# Substitutions in a nanobody designed against IscA

The target was the Fe-S cluster assembly iron-binding protein IscA from Micrococcales.

Target sequence: MLEPTSVREALASVEPGKQVRVQAALVTEDDVPFLCDSVEDSDPEQCSDPKVEIVGAPIEELGLTERSGELTGEVDIVTTIDDQTATFVGLGSETTTREPP

Starting nanobody, numbered sequentially: QVQLVETGGGLVQAGGSLRLSCVASGGTSSIFIYGWFRQAPGKERDFVAGIDLGDDDTYYQDSVKGRFTISRDNAKNTVYLQMNSLKPEDTAVYYCKAVTYSKTTRRQVDNVWGRGTLVTVSS

Here is the predicted structure of the unmutated complex.
């Protein structure tokens, strides 16, 4: 199963088109979702650098909280990373949980 | 803008050692991560080792952990891969990667790759 990484570790180790599991903050900035390793305490909240835009994430299923018109929260997801964009593949727990209860 | 040149590849006997170098030029202040990858014939390119220039954290593929060491020399804009206890399975073209980020735009996380250097490990 995929081992979780930070955004910075994912950027170091991932090849384009290959899946990586990322545990990170997800923050929207002007309704655009970004992944980052930490969130600045600003209004609205912002990702600390570096940040990577994520597309295709199921925003409603990620347990995010709204503050000042933007969403934030911690996520555990599987993505691919191409160029400057992450693409959602699945939830981290679901892609690692093929075992029966 | 950023350019990477790898050197140090060659032919070595199993059990031997090599040190690869990657010299960066061009907008090197934008680099925040270096990585080494390798590609054996007929296989996908695989991660080997990485170093985060912000906190000096290092990352290694399990198969090289304890045998390979990534390091850097900021004064020379150079990253190294020290490879010890080499095995025939380590035979591959080794690529240096730099990850760059423009703080001005905050949307330009780009990968820059070198052209690679061949390492051949014989029995």
């Amino acid at each position: 199963m995929l081992e979780p990484t930070s955004v910075r570790e994912a950027l170091a180790s991932v090849e384009p088109g290959k899946q990586v599991r990322v545990q990170a903050a997800l923050v929207t900035e002007d309704d655009v979702p970004f992944l980052c390793d930490s969130v600045e305490d600003s209004d609205p909240e912002q990702c600390s650098d570096p940040k990577v835009e994520i597309v295709g994430a199921p925003i409603e299923e990620l347990g995010l909280t709204e503050r000042s018109g933007e969403l934030t929260g911690e996520v555990d997801i599987v993505t691919t990373i191409d160029d400057q964009t992450a693409t959602f593949v699945g939830l981290g727990s679901e892609t690692t949980t093929r075992e029966p209860p | 803008q950023v350019q990477l040149v790898e050197t140090g590849g060659g032919l070595v006997q199993a059990g031997g050692s090599l040190r690869l170098s990657c010299v960066a030029s061009g907008g090197t202040s934008s680099i925040f991560i270096y990585g080494w990858f390798r590609q054996a014939p007929g296989k996908e390119r695989d991660f080997v080792a990485g170093i985060d220039l912000g906190d000096d954290d290092t990352y290694y593929q399990d198969s090289v952990k304890g045998r390979f060491t990534i390091s850097r020399d900021n004064a020379k804009n150079t990253v190294y891969l020290q490879m010890n206890s080499l095995k025939p399975e380590d035979t591959a073209v080794y690529y240096c990667k730099a990850v760059t980020y423009s703080k001005t735009t905050r949307r330009q996380v780009d990968n820059v790759w070198g052209r690679g250097t061949l390492v051949t490990v014989s029995s």

All structures and effects on binding were computed predictions, not measurements.

## CDR3 and its neighbouring loops

The first mutant was Gln108Gly/Val109Ile, in CDR3, where Gln108 had grazed target Gln84 and Val109 had rested on target Leu11. The change was predicted to help binding, and the mutant became the working design. Ile109 reached target Val52 and Gln84 as well as Leu11, and binder Asn111 gained a backbone hydrogen bond with target Asp83. The longer side chain probably filled this site better, although Gly108 may also have eased the loop's fit.

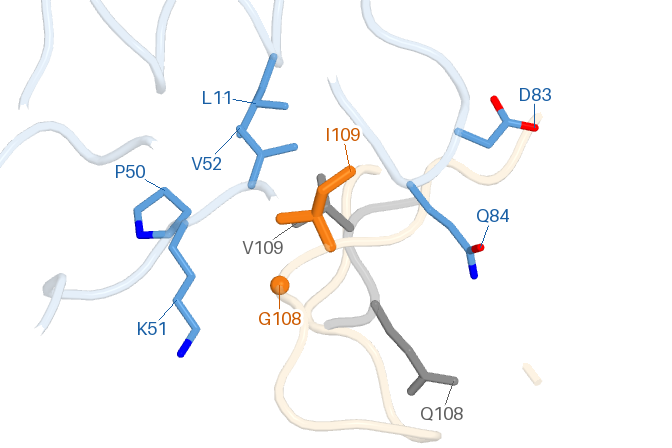
Gln108Gly/Val109Ile near target Leu11, Val52 and Gln84, with old side chains gray, new ones orange and target residues blue. Each close-up shows one of several predicted models, with close polar atoms joined by dashes; some don't hold up in repeat predictions, and the text doesn't count them.

Asp52Asn/Arg107His replaced a CDR2 aspartate salt-bridged to target Arg8 and a CDR3 arginine that brushed target Phe34 and Lys51. Put simply, it made the modelled binder stick less tightly. His107 hydrogen-bonded to target Glu53 and lay against Gln84 and Thr85, but Asn52 hardly reached Arg8. Neutralizing position 52 was the likelier cost, even though binder Asp55 took up a salt bridge with Arg8.

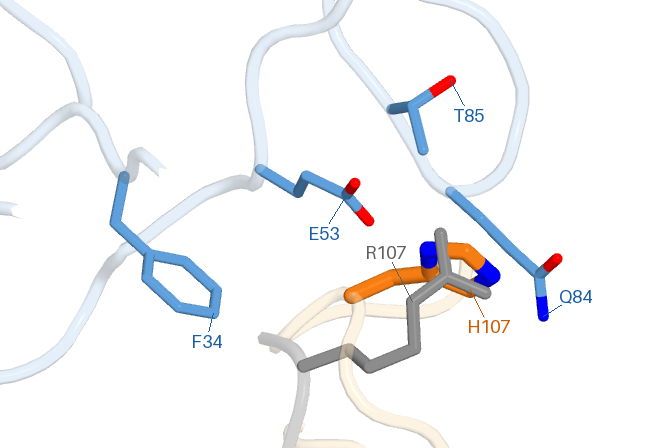
Arg107His beside target Phe34, Glu53, Gln84 and Thr85.

Val99Gly/Arg107Lys altered the same arginine and a CDR3 valine that sat against target Leu11. The resulting binder was expected to bind far less readily. Lys107 paired with target Glu53, while Gly99 made no lasting contact. The new ion pair apparently could not offset the lost hydrophobic cover over Leu11.

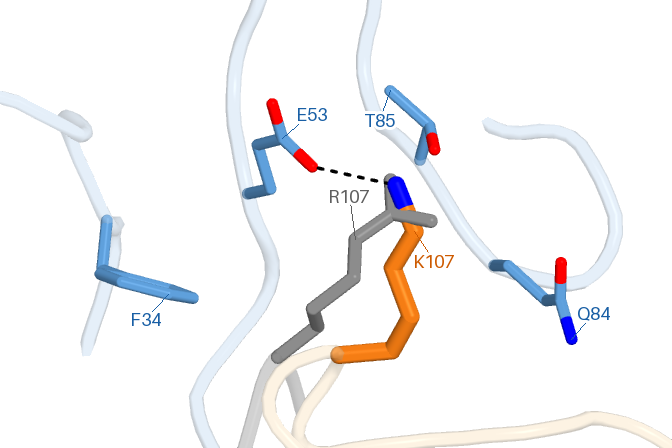
Arg107Lys beside target Phe34, Glu53, Gln84 and Thr85.

In Lys97Ile/Gly108Ser, the original lysine had hydrogen-bonded to the backbone of target Leu11, and the glycine had skimmed target Lys51. The change was predicted to hurt binding severely. No reliable complex emerged, so new contacts could not be assessed. Isoleucine cannot donate a side-chain hydrogen bond, a plausible cause, but serine may also have constrained the loop.

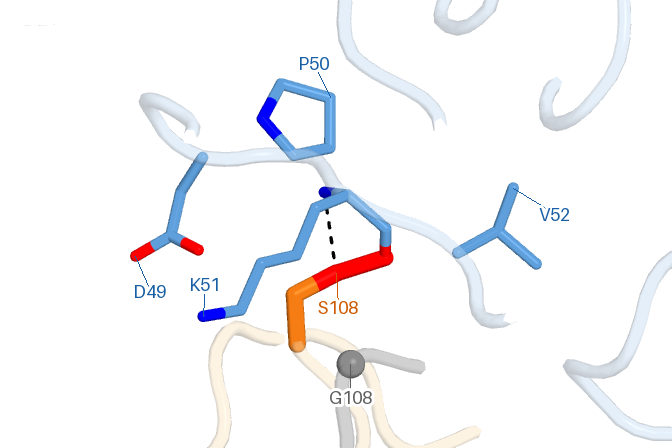
Gly108Ser near target Asp49, Pro50, Lys51 and Val52.

## The Arg8 helix and the surface around Pro50

Ile33Leu/Asp52Gly changed a CDR1 residue lying on target Arg8 and Ala12, together with the aspartate paired with Arg8. In the prediction, this binder stuck much less tightly. Leu33 kept both contacts and added target Leu11, whereas Gly52 scarcely met Arg8. Binder Asp55 again paired with Arg8, so a carboxylate there seemed a poor stand-in for one at 52, although leucine could have shared the blame.

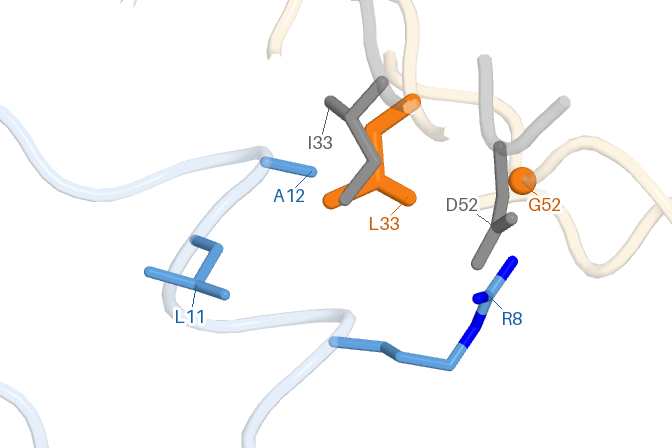
Ile33Leu/Asp52Gly near target Arg8, Leu11 and Ala12.

Gly108His/Ile109Phe enlarged the glycine near target Lys51 and the isoleucine nestled among target Leu11, Val52 and Gln84. The modelled binder then bound less readily. His108 found no stable partner, and Phe109 traded target Gln84 for Asp83. Binder Asp110 and Asn111 lost their hydrogen bonds to the target, suggesting that the pair shifted this end of CDR3.

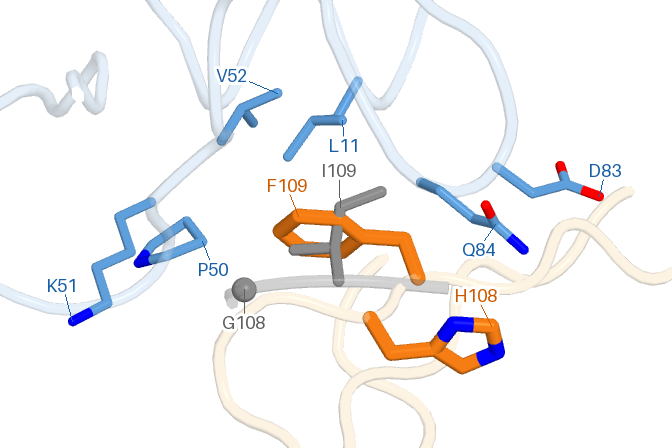
Gly108His/Ile109Phe near target Leu11, Lys51, Val52, Asp83 and Gln84.

Ile33Met/Tyr59Asp replaced two residues on the target helix: Ile33 had touched Arg8 and Ala12, and Tyr59, in CDR2, had covered Glu9 and Ala12. The change was computed to be very damaging to binding. The binder could not be placed with confidence. Exchanging an aromatic ring for a negative charge beside target Glu9 was a likely cause, though the methionine was not tested alone.

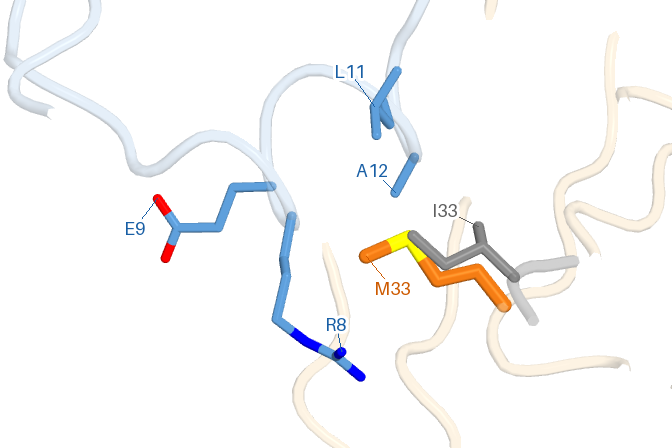
Ile33Met near target Arg8, Glu9, Leu11 and Ala12.

Tyr101Trp/Asp110Ser involved a CDR3 tyrosine resting on target Asp49 and Pro50 and an aspartate hydrogen-bonded to target Gln84. In short, it loosened the binder's predicted hold. Trp101 retained only Asp49, and Ser110 had no persistent contact. Binder Ile109 and Asn111 also lost interactions with target Gln84 and Asp83, which pointed to weaker support along that loop.

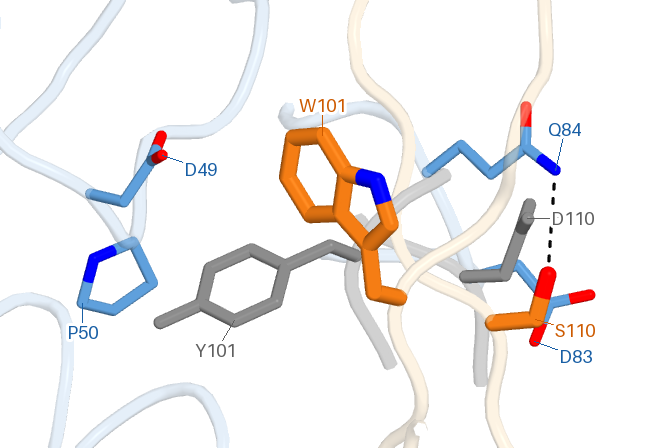
Tyr101Trp/Asp110Ser near target Asp49, Pro50, Asp83 and Gln84.

Before Phe32Leu/Gly54Pro, the CDR1 phenylalanine had lain on target Leu11 and Pro50, and the CDR2 glycine had just reached target Arg8. The mutant was expected to bind less readily. Leu32 kept only Pro50, Pro54 made no stable contact, and binder Tyr101 left Pro50. Proline may have restricted the CDR2 backbone unfavorably, but the two substitutions could not be separated.

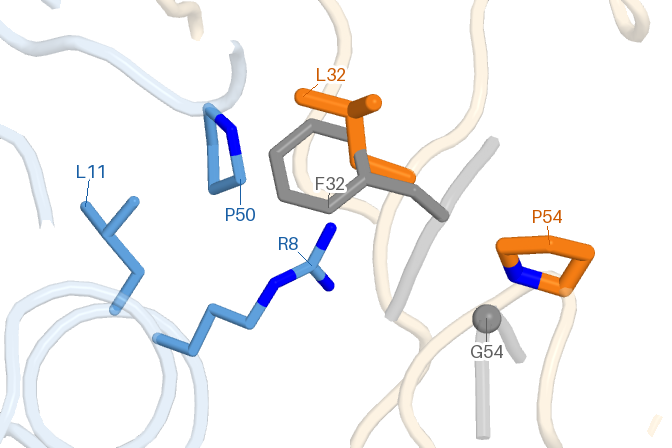
Phe32Leu/Gly54Pro near target Arg8, Leu11 and Pro50.

Tyr101Glu/Ile109Phe revisited the tyrosine on target Asp49 and Pro50 and the isoleucine against target Leu11, Val52 and Gln84. The change was predicted to be roughly neutral for binding and was not kept. Glu101 held no contact, while Phe109 preserved the isoleucine's partners and added target Asp83. Either the tyrosine contributed little or the phenylalanine compensated. An aromatic ring at 109 thus seemed tolerable beside Gly108.

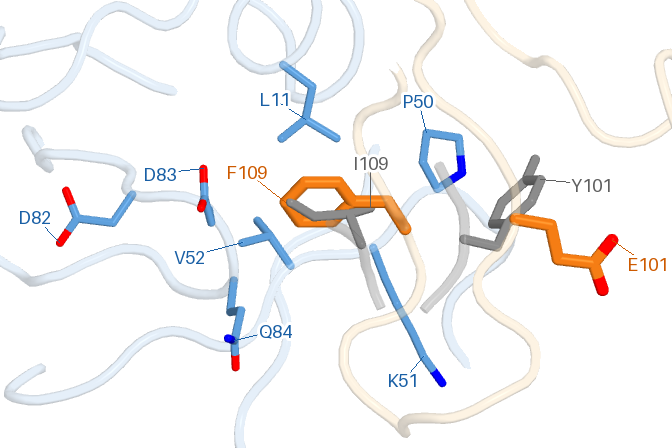
Tyr101Glu/Ile109Phe near target Leu11, Pro50, Val52, Asp83 and Gln84.

## CDR2 and the surface around Glu53 and Gln84

Asp55Ile/Arg107His replaced a CDR2 aspartate that had no lasting contact and the arginine skirting target Phe34 and Lys51. Put simply, it made the modelled binder stick more tightly, and this mutant became the working design. Ile55 lay against target Arg8, whose aliphatic stem suits a nonpolar neighbour. His107 bonded backbone to backbone with target Glu53, a strand residue, formed a further hydrogen bond to it and rested on target Gln84 and Thr85. The same histidine contacts had accompanied Asp52Asn, which strengthened the inference that losing Asp52 had harmed that mutant.

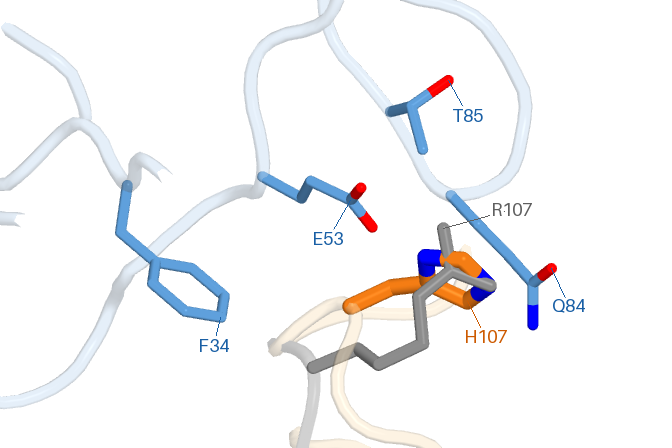
Arg107His with target Phe34, Glu53, Gln84 and Thr85.

Gly108Asp/Asp110Tyr changed the glycine, now grazing target Phe34 and Lys51, and the aspartate bonded to target Gln84. With these substitutions, the binder was predicted to bind less readily. Both new residues only brushed Gln84, and binder His107 lost its hydrogen bonds to target Glu53. The pair probably pulled CDR3 out of line with the target strand.

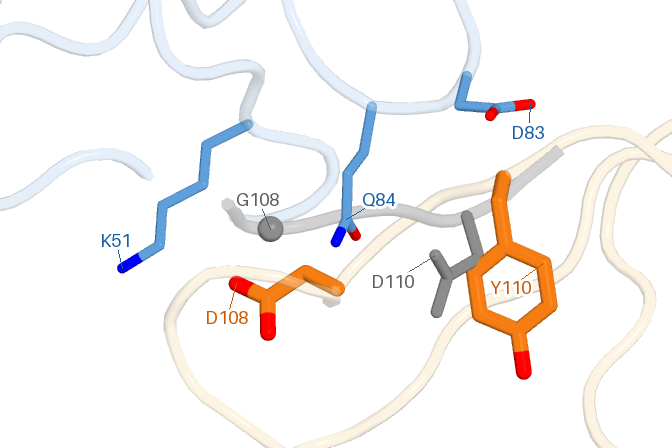
Gly108Asp/Asp110Tyr near target Lys51, Asp83 and Gln84.

Asp56Gly/Asp110Tyr removed a CDR2 side chain with no stable target contact and again replaced the aspartate at target Gln84. The change hurt predicted binding. Gly56 remained unengaged, while Tyr110 hydrogen-bonded to Gln84 and leaned on target Asp83. These local contacts did not explain the result, although binder Ile33, Phe37 and Phe47 each lost a contact elsewhere.

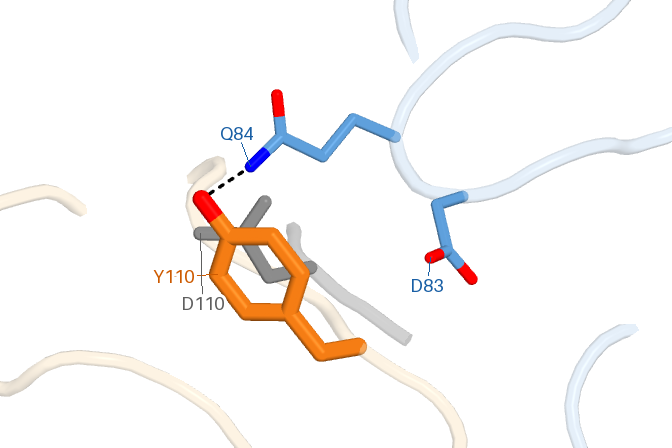
Asp110Tyr beside target Asp83 and Gln84.

Lys97Asn/His107Asn replaced the lysine bonded to the target's Leu11 backbone and the histidine engaging target Glu53, Gln84 and Thr85. The binder was computed to stick far less tightly. No trustworthy placement was obtained. Asparagine was probably too short to stand in for lysine, consistent with the earlier Lys97Ile mutant, but loss of the histidine may have contributed.

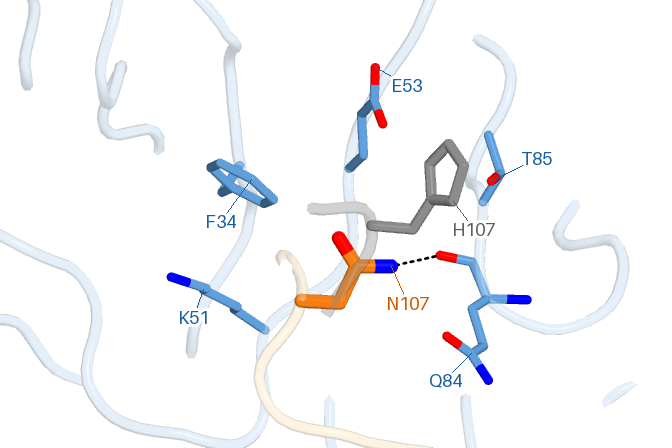
His107Asn near target Phe34, Glu53, Gln84 and Thr85.

Tyr101Phe/Asp110Gly removed the hydroxyl from the ring on target Asp49 and Pro50, and the side chain bonded to target Gln84. The modelled mutant bound less readily. Phe101 touched only Asp49, Gly110 had no steady partner, and binder His107 lost its backbone bond with target Glu53. Because Glu101 had been tolerated in one mutant, a more flexible CDR3 at 110 seemed the likelier explanation.

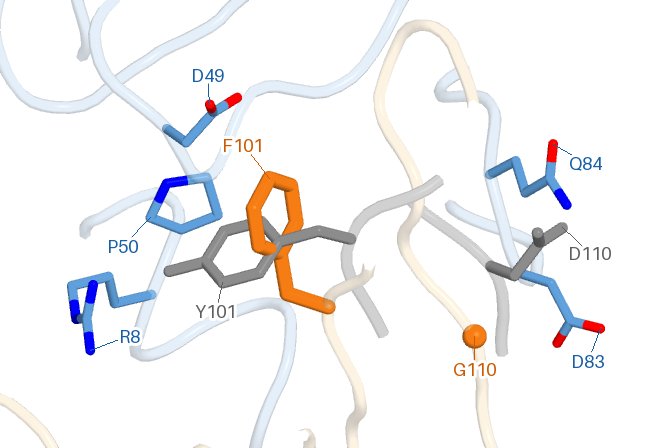
Tyr101Phe/Asp110Gly near target Asp49, Pro50, Asp83 and Gln84.

His107Arg/Asp110Tyr exchanged the histidine bonded to target Glu53 and the aspartate bonded to target Gln84. The change was predicted to weaken binding. Arg107 lay on target Phe34 and formed a salt bridge with Glu53, but the backbone pairing disappeared, and Tyr110 merely skimmed target Asp83. Charge attraction alone apparently did not replace the earlier close fit.

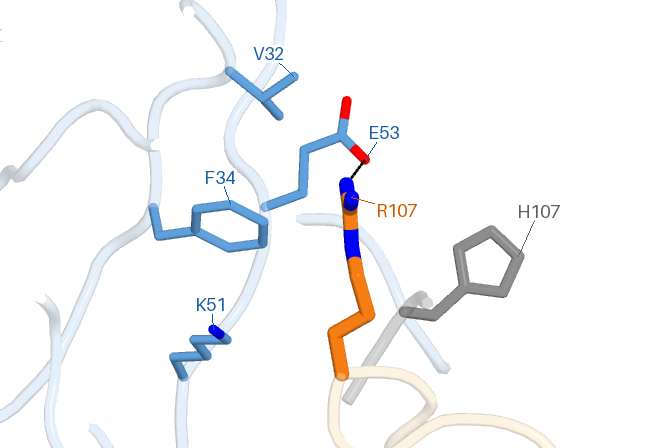
His107Arg near target Val32, Phe34, Lys51 and Glu53, with the old binder laid onto the new pose.

His107Arg/Ile109Val restored two starting residues, at positions that had together contacted target Glu53, Thr85, Gln84, Val52 and Leu11. In plain terms, the binder was expected to stick less tightly. Arg107 hydrogen-bonded to Gln84, and Val109 reached only Leu11. Losing the target strand at both Val52 and Glu53 probably accounted for the decline.

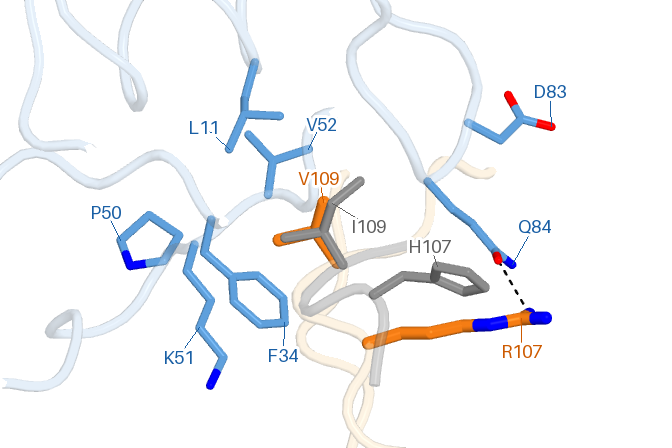
His107Arg/Ile109Val near target Leu11, Phe34, Val52 and Gln84.

## CDR1 and CDR2 beside Arg8

Phe32Pro/Gly54Glu replaced the ring on target Leu11 and Pro50 and the glycine at the edge of target Arg8. The binder was then predicted to bind more readily, and both substitutions were kept. Glu54 joined binder Asp52 in salt-bridging Arg8, whereas Pro32 made no lasting contact and binder Asp110 lost its hydrogen bond to target Gln84. The added ion pair plausibly outweighed these losses, although proline may also have helped shape CDR1.

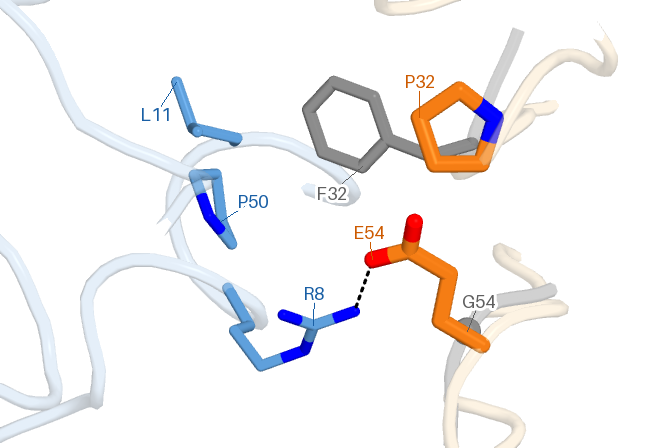
Phe32Pro/Gly54Glu near target Arg8, Leu11 and Pro50.

## The interface as a whole

The best design carried Phe32Pro/Gly54Glu/Asp55Ile/His107 in place of Arg107, together with Gln108Gly/Val109Ile. Its interface was confidently modelled, and it was predicted to bind far better than the starting nanobody.

Final sequence: QVQLVETGGGLVQAGGSLRLSCVASGGTSSIPIYGWFRQAPGKERDFVAGIDLEIDDTYYQDSVKGRFTISRDNAKNTVYLQMNSLKPEDTAVYYCKAVTYSKTTRHGIDNVWGRGTLVTVSS

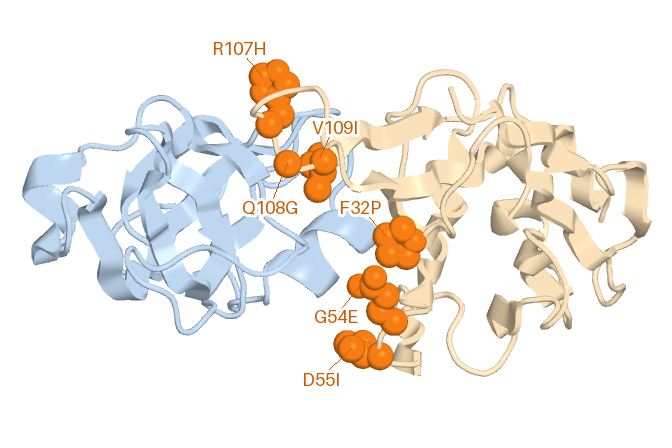
The final complex, with the target pale blue, the binder pale orange and side chains that differ from the start as orange spheres.

Because substitutions came in pairs, preferences at single positions remained inferences. Around target Arg8, the predictions favored carboxylates at binder positions 52 and 54 and a nonpolar residue at 55. Along the same helix they favored Ile33 and Tyr59 over target Ala12, and Val99 and the long hydrogen-bond donor Lys97 at target Leu11. In CDR3 they favored His107 against target Glu53, glycine at 108, and a hydrophobe larger than valine at 109, spanning target Leu11, Val52 and Gln84. Binder Phe37, Phe47, Glu44 and Asp46 engaged the target from Ser13 to Lys18 but were never varied.

The predictions argued against neutralizing Asp52, replacing Lys97, stripping the side chain from Val99, putting an acid at 59 or adding a side chain at 108. Every mutant lacking Asp110 also fared worse, although its hydrogen bond to target Gln84 appeared dispensable. The aromatic residues at binder positions 32 and 101 seemed more open to replacement.